The target is an RNase H type-1 domain-containing protein from Triticinae, the wheat subtribe, and the sequence used here may cover only one domain. Its binding site combines helical surface, a strand and neighbouring loops.

Target sequence: MVNVDAAVFSQSQRMGIGIVIRNHLGVVLAAKRRYVNQEVNPELAEAMAMRCALEFAEEAGFQSIVVASDCETLVTKVKNVAMDRSQIGAITFDIKRGASKFVSCLFTNINRSCNEAAHVLARSSEHDCGSCWFNVVPDVIRTIICNEQSLIE

Starting nanobody: EVQLVESGGGLVQPGGSLTLSCAASGSISDFNFVAWYRQAPGKKRELVAGIISGYPPDYMDSVKGRFTISRDNAKNSVYLQMNSLRAEDTAVYYCTAAPDVVPTRPEDRYWGQGTLVTVSS

Predicted complex (target, then binder):
């Protein structure tokens, strides 16, 4: 599962991206944090984060993924067949094109409480710019990941 | 219920050409996504070419200018014209079609069984 979230830093006019990829046991397979030198509205920030998540999952070599977002309006727009001419429509097209590179790519809306790891990772980008992790848990989300893994048991 | 059947694979010399065909058992005229994937021995399945309705065709970098994807809705068919073939193009080629590139369920994307293309002297 690919959990994705964005954080908007209004005072510094920046945003952050958090991506956490886990298997069915809750084991972290990959993670990415990115600091972006622009501010956009929250829905557009989530769309930019989702596009980044697909690029990262492809680079990491995943062939079948489920992308989970707590932004219901974005998930609905990505699933919509109709062309969207807005600013976000250009990004949702990039998301759809990125999804075509996978053998299977599904999108699901989740509660914010189920997306805490991606959110904390995105927010942490304000003080620690960009990183990638492979087969290791970023320190900032270690407690969240451990707690969520114990609930799977 | 749509079944996809690929044809046109075979043995060809480097620099040669092949046309792959994919015939659907039902109408695919309302399907927004059609594509060709390939899988070489020991490698992951990868997108070769795809059409999302309303947008230009998309190609992997190594086949741009050599391969052309097209569809004929009247014949319920998808084609891949392959020119200037190289040994690295040797793979099983799979046709896929779906109502949308982002399906609600995995089973909403249909796959053929594949056709082998071998490029060798």
């Amino acid at each position: 599962m690919v959990n994705v979230d964005a954080a908007v830093f209004s005072q510094s006019q920046r945003m952050g991206i958090g991506i956490v990829i886990r298997n069915h046991l809750g084991v972290v397979l990959a993670a990415k944090r990115r600091y972006v030198n622009q501010e956009v509205n929250p829905e557009l920030a989530e769309a930019m984060a989702m596009r980044c998540a697909l690029e990262f999952a492809e680079e990491a070599g995943f062939q079948s993924i489920v992308v989970a977002s707590d932004c219901e309006t974005l998930v609905t727009k990505v699933k919509n067949v109709a062309m969207d001419r807005s600013q976000i429509g250009a990004i949702t097209f990039d998301i759809k094109r990125g999804a075509s590179k996978f053998v299977s790519c599904l999108f699901t809306n989740i509660n914010r409480s189920c997306n805490e790891a991606a959110h904390v990772l995105a927010r942490s980008s304000e003080h620690d710019c960009g990183s990638c992790w492979f087969n290791v848990v970023p320190d900032v989300i270690r407690t969240i990941i451990c707690n969520e893994q114990s609930l799977i048991e | 219920e749509v079944q996809l059947v690929e044809s046109g694979g075979g043995l060809v010399q480097p620099g040669g050409s092949l046309t792959l065909s994919c015939a659907a058992s039902g109408s695919i005229s309302d399907f927004n996504f059609v594509a060709w994937y390939r899988q070489a021995p020991g490698k992951k399945r990868e997108l070769v070419a795809g059409i999302i309705s309303g947008y230009p065709p998309d190609y992997m970098d190594s086949v741009k200018g050599r391969f052309t994807i097209s569809r004929d809705n009247a014949k319920n068919s998808v084609y891949l014209q392959m020119n200037s073939l190289r040994a690295e193009d040797t793979a099983v080629y799979y046709c896929t079609a779906a109502p949308d590139v982002v399906p609600t369920r995995p089973e909403d994307r249909y796959w053929g069984q594949g056709t082998l293309v071998t490029v060798s002297s």

Numbering is sequential along each chain and follows no antibody scheme. The nanobody's CDR1 initially meets target Val81 and Ser100, while CDR2 meets Met83, Phe93 and Arg97. CDR3 reaches from target Val78 and Lys96 to the strand residues Leu106 and Phe107, and the framework covers target Gly61, Gln63 and Ser100 to Val103. All structures and outcomes are computed predictions, not measurements, and real binding may differ. Each round mutates the best design so far, called the parent.

## Round 1: P103V/T104N

If we introduce P103V/T104N into CDR3, we see tighter predicted binding. Binder Thr104 only grazes target Leu106, whereas Asn104 forms a hydrogen bond with target Lys79. Binder Val103, like the proline before it, makes little contact. The new bond is a plausible explanation, although neither mutation is tested alone. Both are carried forward.

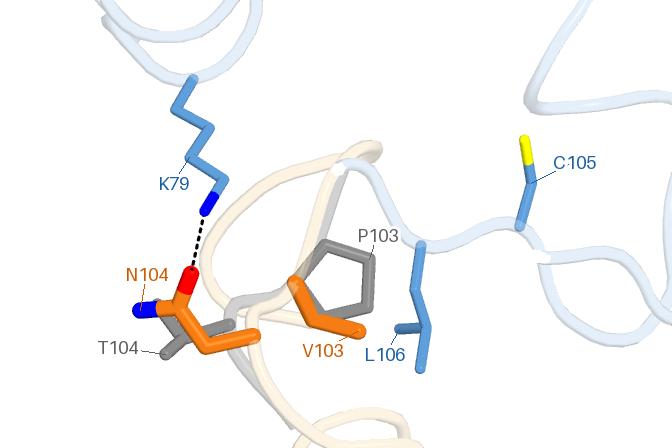
P103V/T104N beside target Lys79, Cys105 and Leu106, with old side chains in gray, new ones in orange and target residues in blue. Here and below, any dashes link polar atoms that lie close in one sampled model; the text follows the consensus of the predictions, so the two can differ.

## Round 2: F33L

With F33L in CDR1, predicted binding deteriorates sharply relative to the parent. Binder Phe33 rests against Ser100 on a target helix, and the leucine variant cannot be placed reliably on the target. Leucine is also hydrophobic, so the ring's size or flatness may be what matters. Phe33 stays.

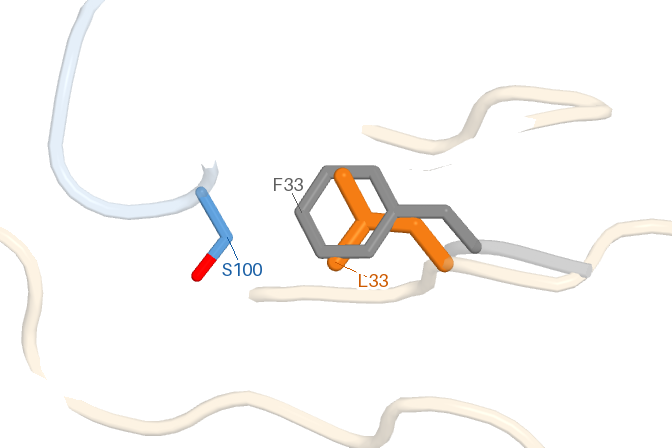
F33L beside target Ser100.

## Round 3: N32D

In the model, the CDR1 variant N32D seems to bind less strongly than the parent. Both asparagine and aspartate only brush target Val81, so the contacts do not explain the loss. A negative charge may be unwelcome beside this loop. Asn32 is retained.

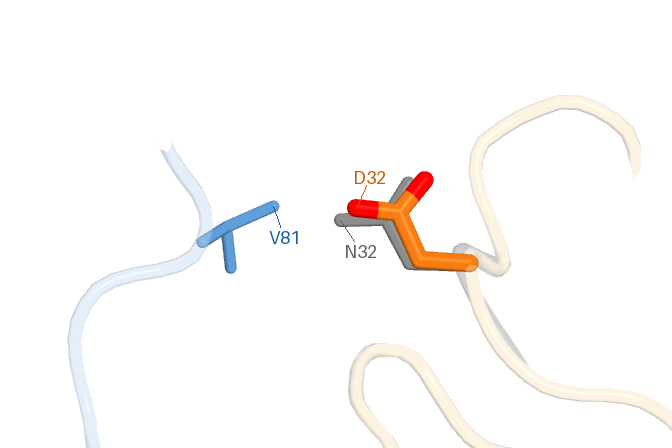
N32D beside target Val81.

## Round 4: F33R/D58S

Introducing F33R/D58S gives much looser predicted binding. In the parent, Phe33 lies against target Ser100, while Asp58 of CDR2 contacts target Arg97 and forms a salt bridge with Lys101. The variant has no dependable binding geometry and is discarded. Adding a positive charge and removing a negative one probably suits this basic helix poorly, although the two effects cannot be separated.

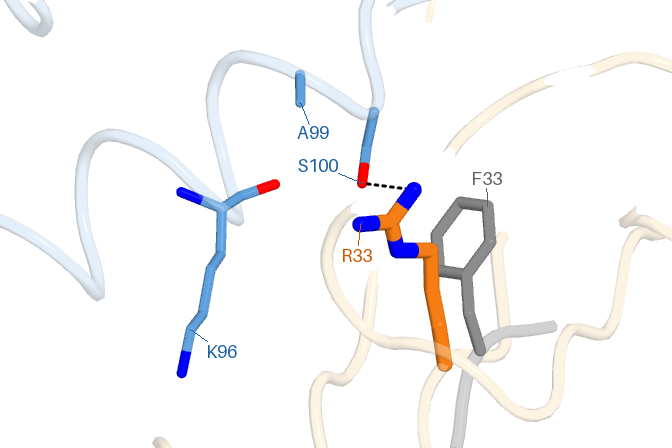
F33R with target Lys96, Ala99 and Ser100.

## Round 5: I52P

For I52P in CDR2, computed binding falls far below that of the parent. Binder Ile52 only skims target Phe93, Lys96 and Arg97, yet the proline variant yields no convincing complex. Proline restricts the backbone and lacks an amide hydrogen, so it may distort CDR2. Ile52 stays.

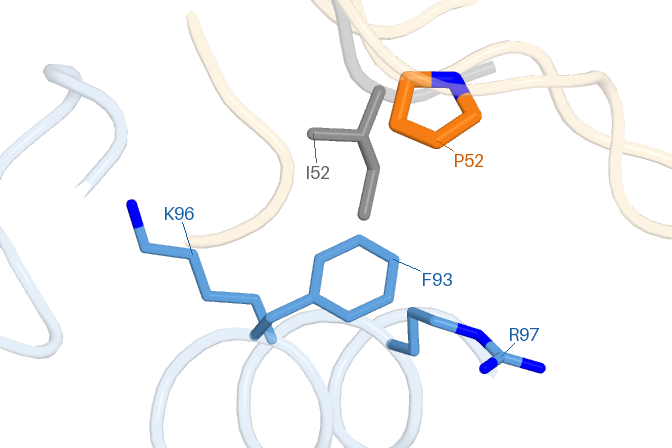
I52P with target Phe93, Lys96 and Arg97.

## Round 6: R109K

The CDR3 variant R109K is predicted to bind more strongly than the parent. Lysine preserves the hydrogen bonds that arginine makes to the backbone of target Phe102 and Val103, and binder Asn32 now settles against target Val81. The slimmer side chain may satisfy the same backbone groups while letting the nanobody sit more closely. R109K joins the parent.

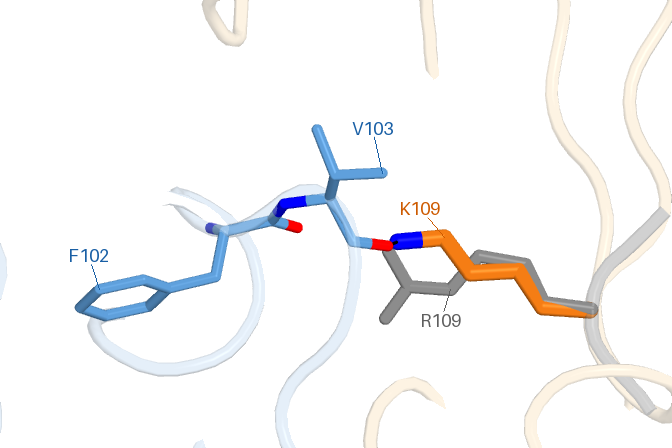
R109K with target Phe102 and Val103.

## Round 7: N32R

If we make N32R, predicted binding holds steady. Binder Arg32 keeps asparagine's contact with target Val81 and adds a hydrogen bond to its backbone. The cost of ordering a long, flexible side chain may cancel that gain. The parent keeps Asn32.

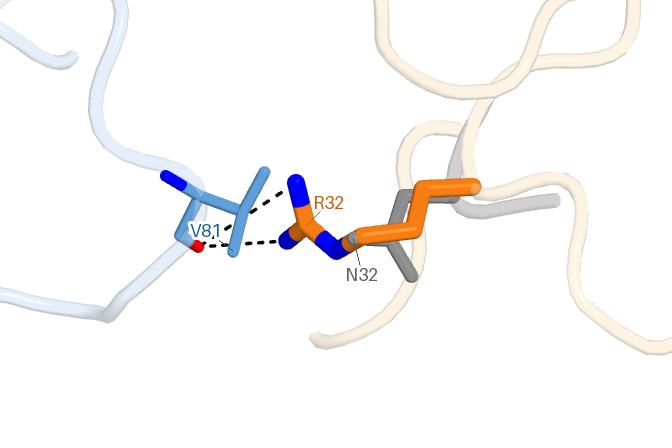
N32R beside target Val81.

## Round 8: V102S

With V102S in CDR3, modelled binding weakens relative to the parent. Binder Val102 nestles among target Val78, Lys79 and Phe107. Serine keeps only Phe107 of these and hydrogen-bonds to the backbone of target Cys105. Binder Ile52 and Val101 gain contact with target Lys96 and Ala99, respectively, but Lys109 loses its bond to target Phe102. The gains apparently fail to replace valine's nonpolar packing, and Val102 stays.

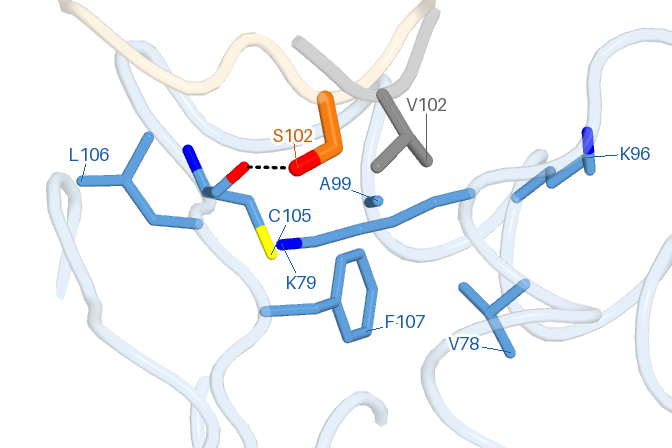
V102S with target residues including Val78, Lys79, Cys105 and Phe107.

## Round 9: N32W

The N32W variant appears, by prediction, to bind far less strongly than the parent. Tryptophan contacts target Val81 as asparagine does. Elsewhere, binder Asp100 gains a salt bridge with target Lys96, while binder Lys109 loses its bond to target Phe102. The bulky ring may shift the nanobody out of position, and it is not adopted.

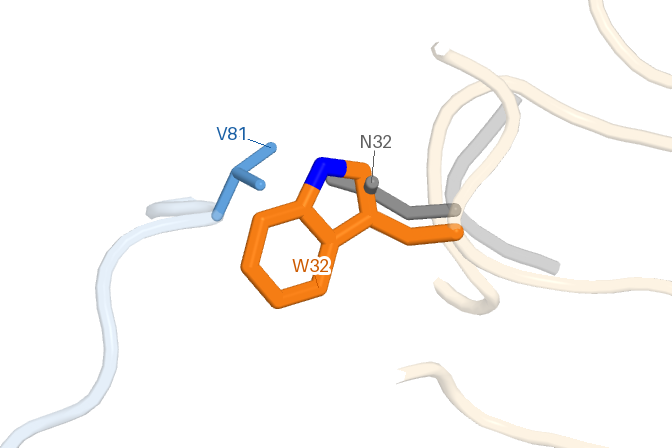
N32W beside target Val81.

## Round 10: I52V

On introducing I52V, we see much looser computed binding. Isoleucine's light touch on target Phe93, Lys96 and Arg97 gives way to no consistent contact. Binder Asn32 also leaves target Val81, although the salt bridge from binder Asp100 to target Lys96 appears again. Together with I52P, this suggests that isoleucine's full shape helps seat the binder. Ile52 is retained.

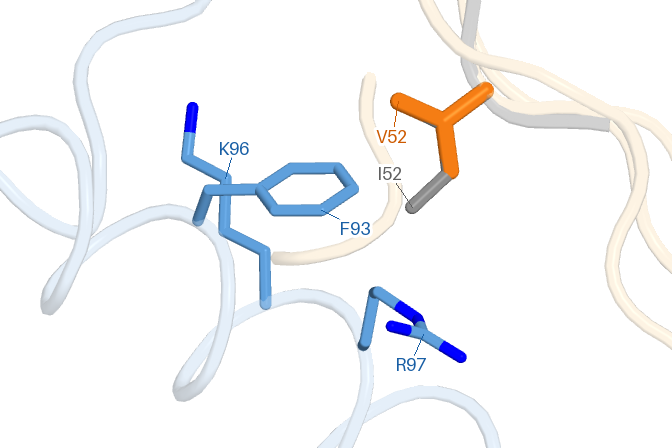
I52V with target Phe93, Lys96 and Arg97.

## Round 11: D58W

For D58W, predicted binding deteriorates greatly against the parent. Aspartate lies against target Arg97, and tryptophan covers both Arg97 and Lys101 but cannot complement their charge. Although binder Asp100 pairs with target Lys96, binder Arg45 loses its backbone hydrogen bond to target Gln63, and binder Lys109 loses its bonds to target Phe102 and Val103. Added bulk and lost charge may both contribute. Asp58 stays.

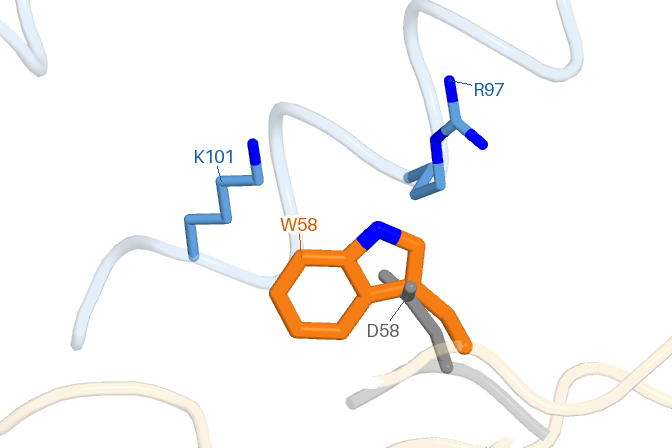
D58W with target Arg97 and Lys101.

## Round 12: V101D/V103M

The CDR3 variant V101D/V103M is expected to bind much less strongly than the parent. Binder Val101 sits against target Lys96 and Ser100, while binder Val103 scarcely reaches target Leu106. The variant finds no reliable placement and is dropped. Burying a carboxylate against the helix could be costly even near a lysine, but methionine may share responsibility.

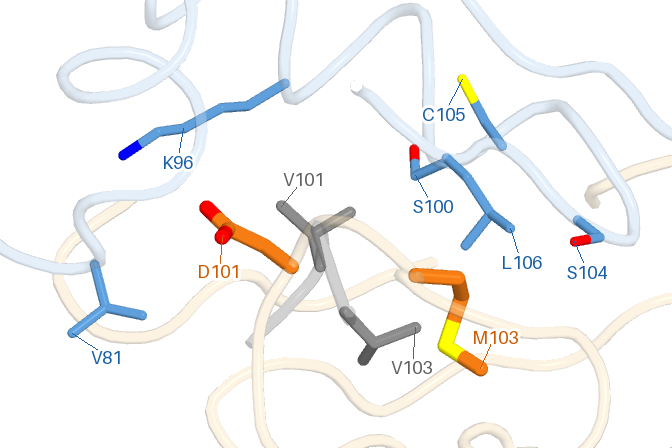
V101D/V103M with target residues including Lys96, Ser100 and Leu106.

## Round 13: N104F

If we introduce N104F, predicted binding becomes far looser. In this parent, Asn104 only grazes target Lys79 and Leu106. Phenylalanine presses against Lys79, while binder Lys109 loses its bond to target Phe102 and binder Asp100 pairs with target Lys96. The resemblance to N32W suggests another displacement by a large ring. Asn104 stays.

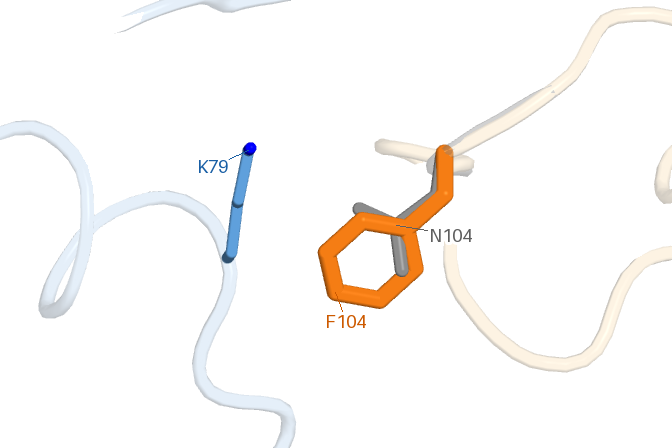
N104F beside target Lys79.

## Round 14: N104G

With N104G, computed binding declines relative to the parent. Glycine remains marginally in touch with target Leu106 but loses asparagine's slight contact with Lys79. Removing the amide or making CDR3 more flexible could account for the decline. The parent is unchanged.

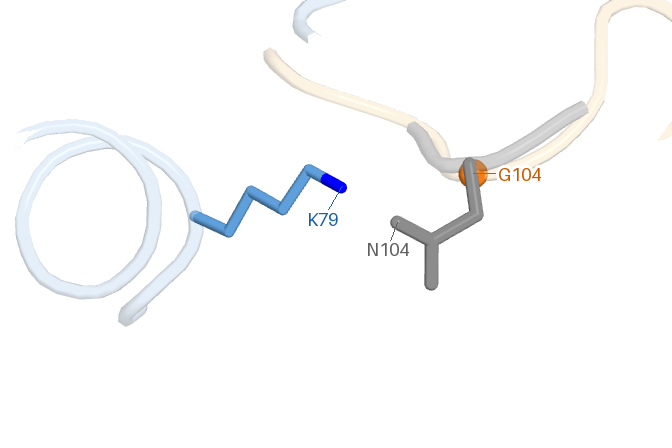
N104G beside target Lys79.

## Round 15: D100N

In the model, the CDR3 variant D100N seems to bind more strongly than the parent. Asparagine keeps aspartate's contact with target Val81 and adds a hydrogen bond to the backbone of target Lys79, while binder Ile52 closes against target Lys96. Unlike a carboxylate, an amide can donate a hydrogen bond to a backbone carbonyl, which probably explains the gain. D100N is carried forward.

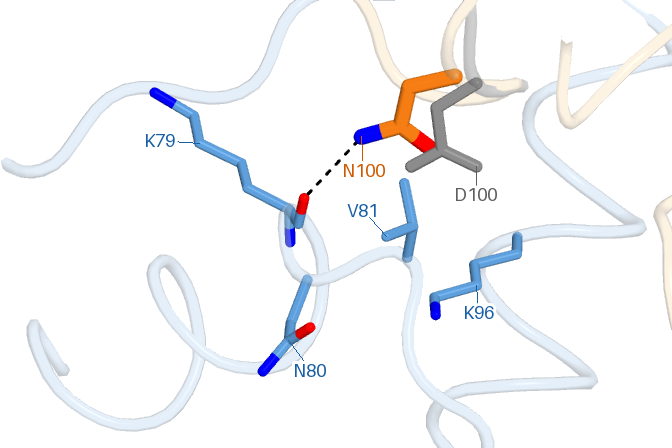
D100N with target Lys79, Asn80, Val81 and Lys96.

## Round 16: V102K/N104Q

Introducing V102K/N104Q leads to much looser predicted binding. In the parent, Val102 fits against target Val78, Lys79 and Phe107, and Asn104 hydrogen-bonds to Lys79. No trustworthy complex emerges for the variant. Lysine may be too long and charged for this largely nonpolar patch, and glutamine may misplace the amide, but neither effect is isolated. Neither mutation is kept.

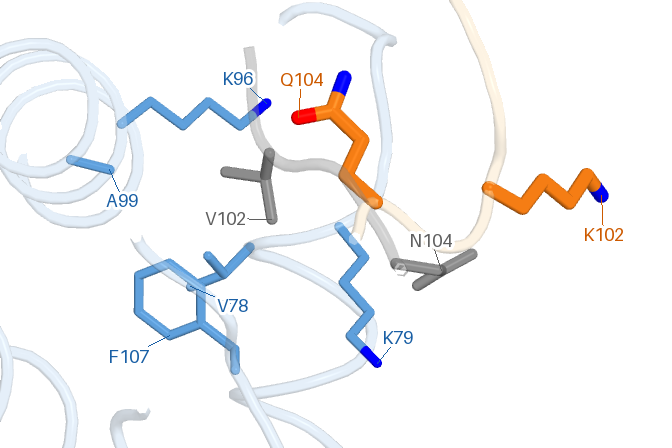
V102K/N104Q laid onto the parent's pose, with target Val78, Lys79, Lys96, Ala99 and Phe107.

## Round 17: G54F/P106E

For G54F/P106E, modelled binding deteriorates severely relative to the parent. Gly54 of CDR2 lightly touches target Met83, and Pro106 of CDR3 rests on target Leu106. The variant's placement is uncertain. Phenylalanine may crowd CDR2, or glutamate may sacrifice a rigid, nonpolar contact. The parent stands.

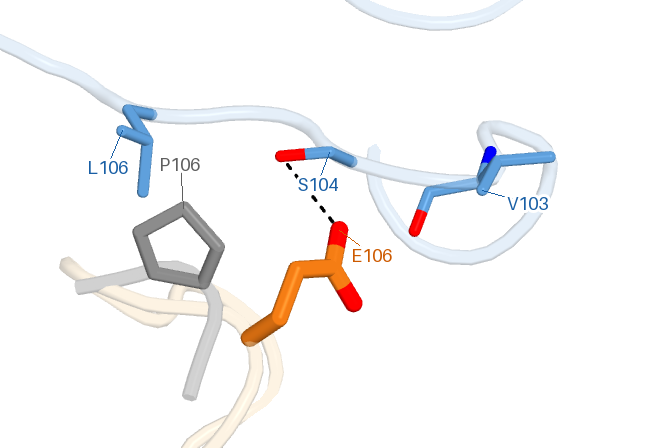
P106E with target Val103, Ser104 and Leu106.

## The final design and the target's preferences

The best design carries D100N/P103V/T104N/R109K. Its interface is modelled with confidence, and its predicted binding is far better than that of the starting nanobody.

Final sequence: EVQLVESGGGLVQPGGSLTLSCAASGSISDFNFVAWYRQAPGKKRELVAGIISGYPPDYMDSVKGRFTISRDNAKNSVYLQMNSLRAEDTAVYYCTAAPNVVVNRPEDKYWGQGTLVTVSS

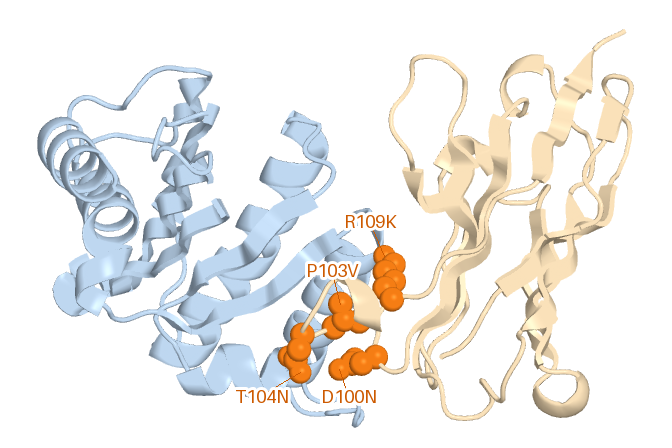
The final complex, with the target in pale blue, the binder in pale orange and the side chains that differ from the start as orange spheres.

The predictions favor compact nonpolar side chains in CDR3: Val101 against target Lys96 and Ser100, Val102 against target Val78, Lys79 and Phe107, and Pro106 against target Leu106. Of these, only Val102 is tested alone. Around them, the preference is for hydrogen-bonding groups, with binder Asn100 and Asn104 engaging target Lys79, and binder Lys109 reaching the backbone of target Phe102 and Val103.

Along the target's basic helix, the predictions favor a binder with aromatic Phe33, branched Ile52 and acidic Asp58. Binder position 32, beside target Val81, accepts asparagine or arginine but fares worse with aspartate and far worse with tryptophan. Binder Tyr55 and the framework residues Tyr37, Lys44, Arg45, Leu47 and Trp111 complete the interface, although their preferences are untested.

The changes to avoid in the binder, on these predictions, are large rings at positions 32, 58 and 104, smaller side chains at 33, 52, 102 and 104, and probably new charges at the nonpolar CDR3 contacts. An added contact is not sufficient in itself, since the salt bridge to target Lys96 appears only in variants predicted to bind far more weakly. The favored mutations are modest ones that refine hydrogen bonding while preserving the existing packing.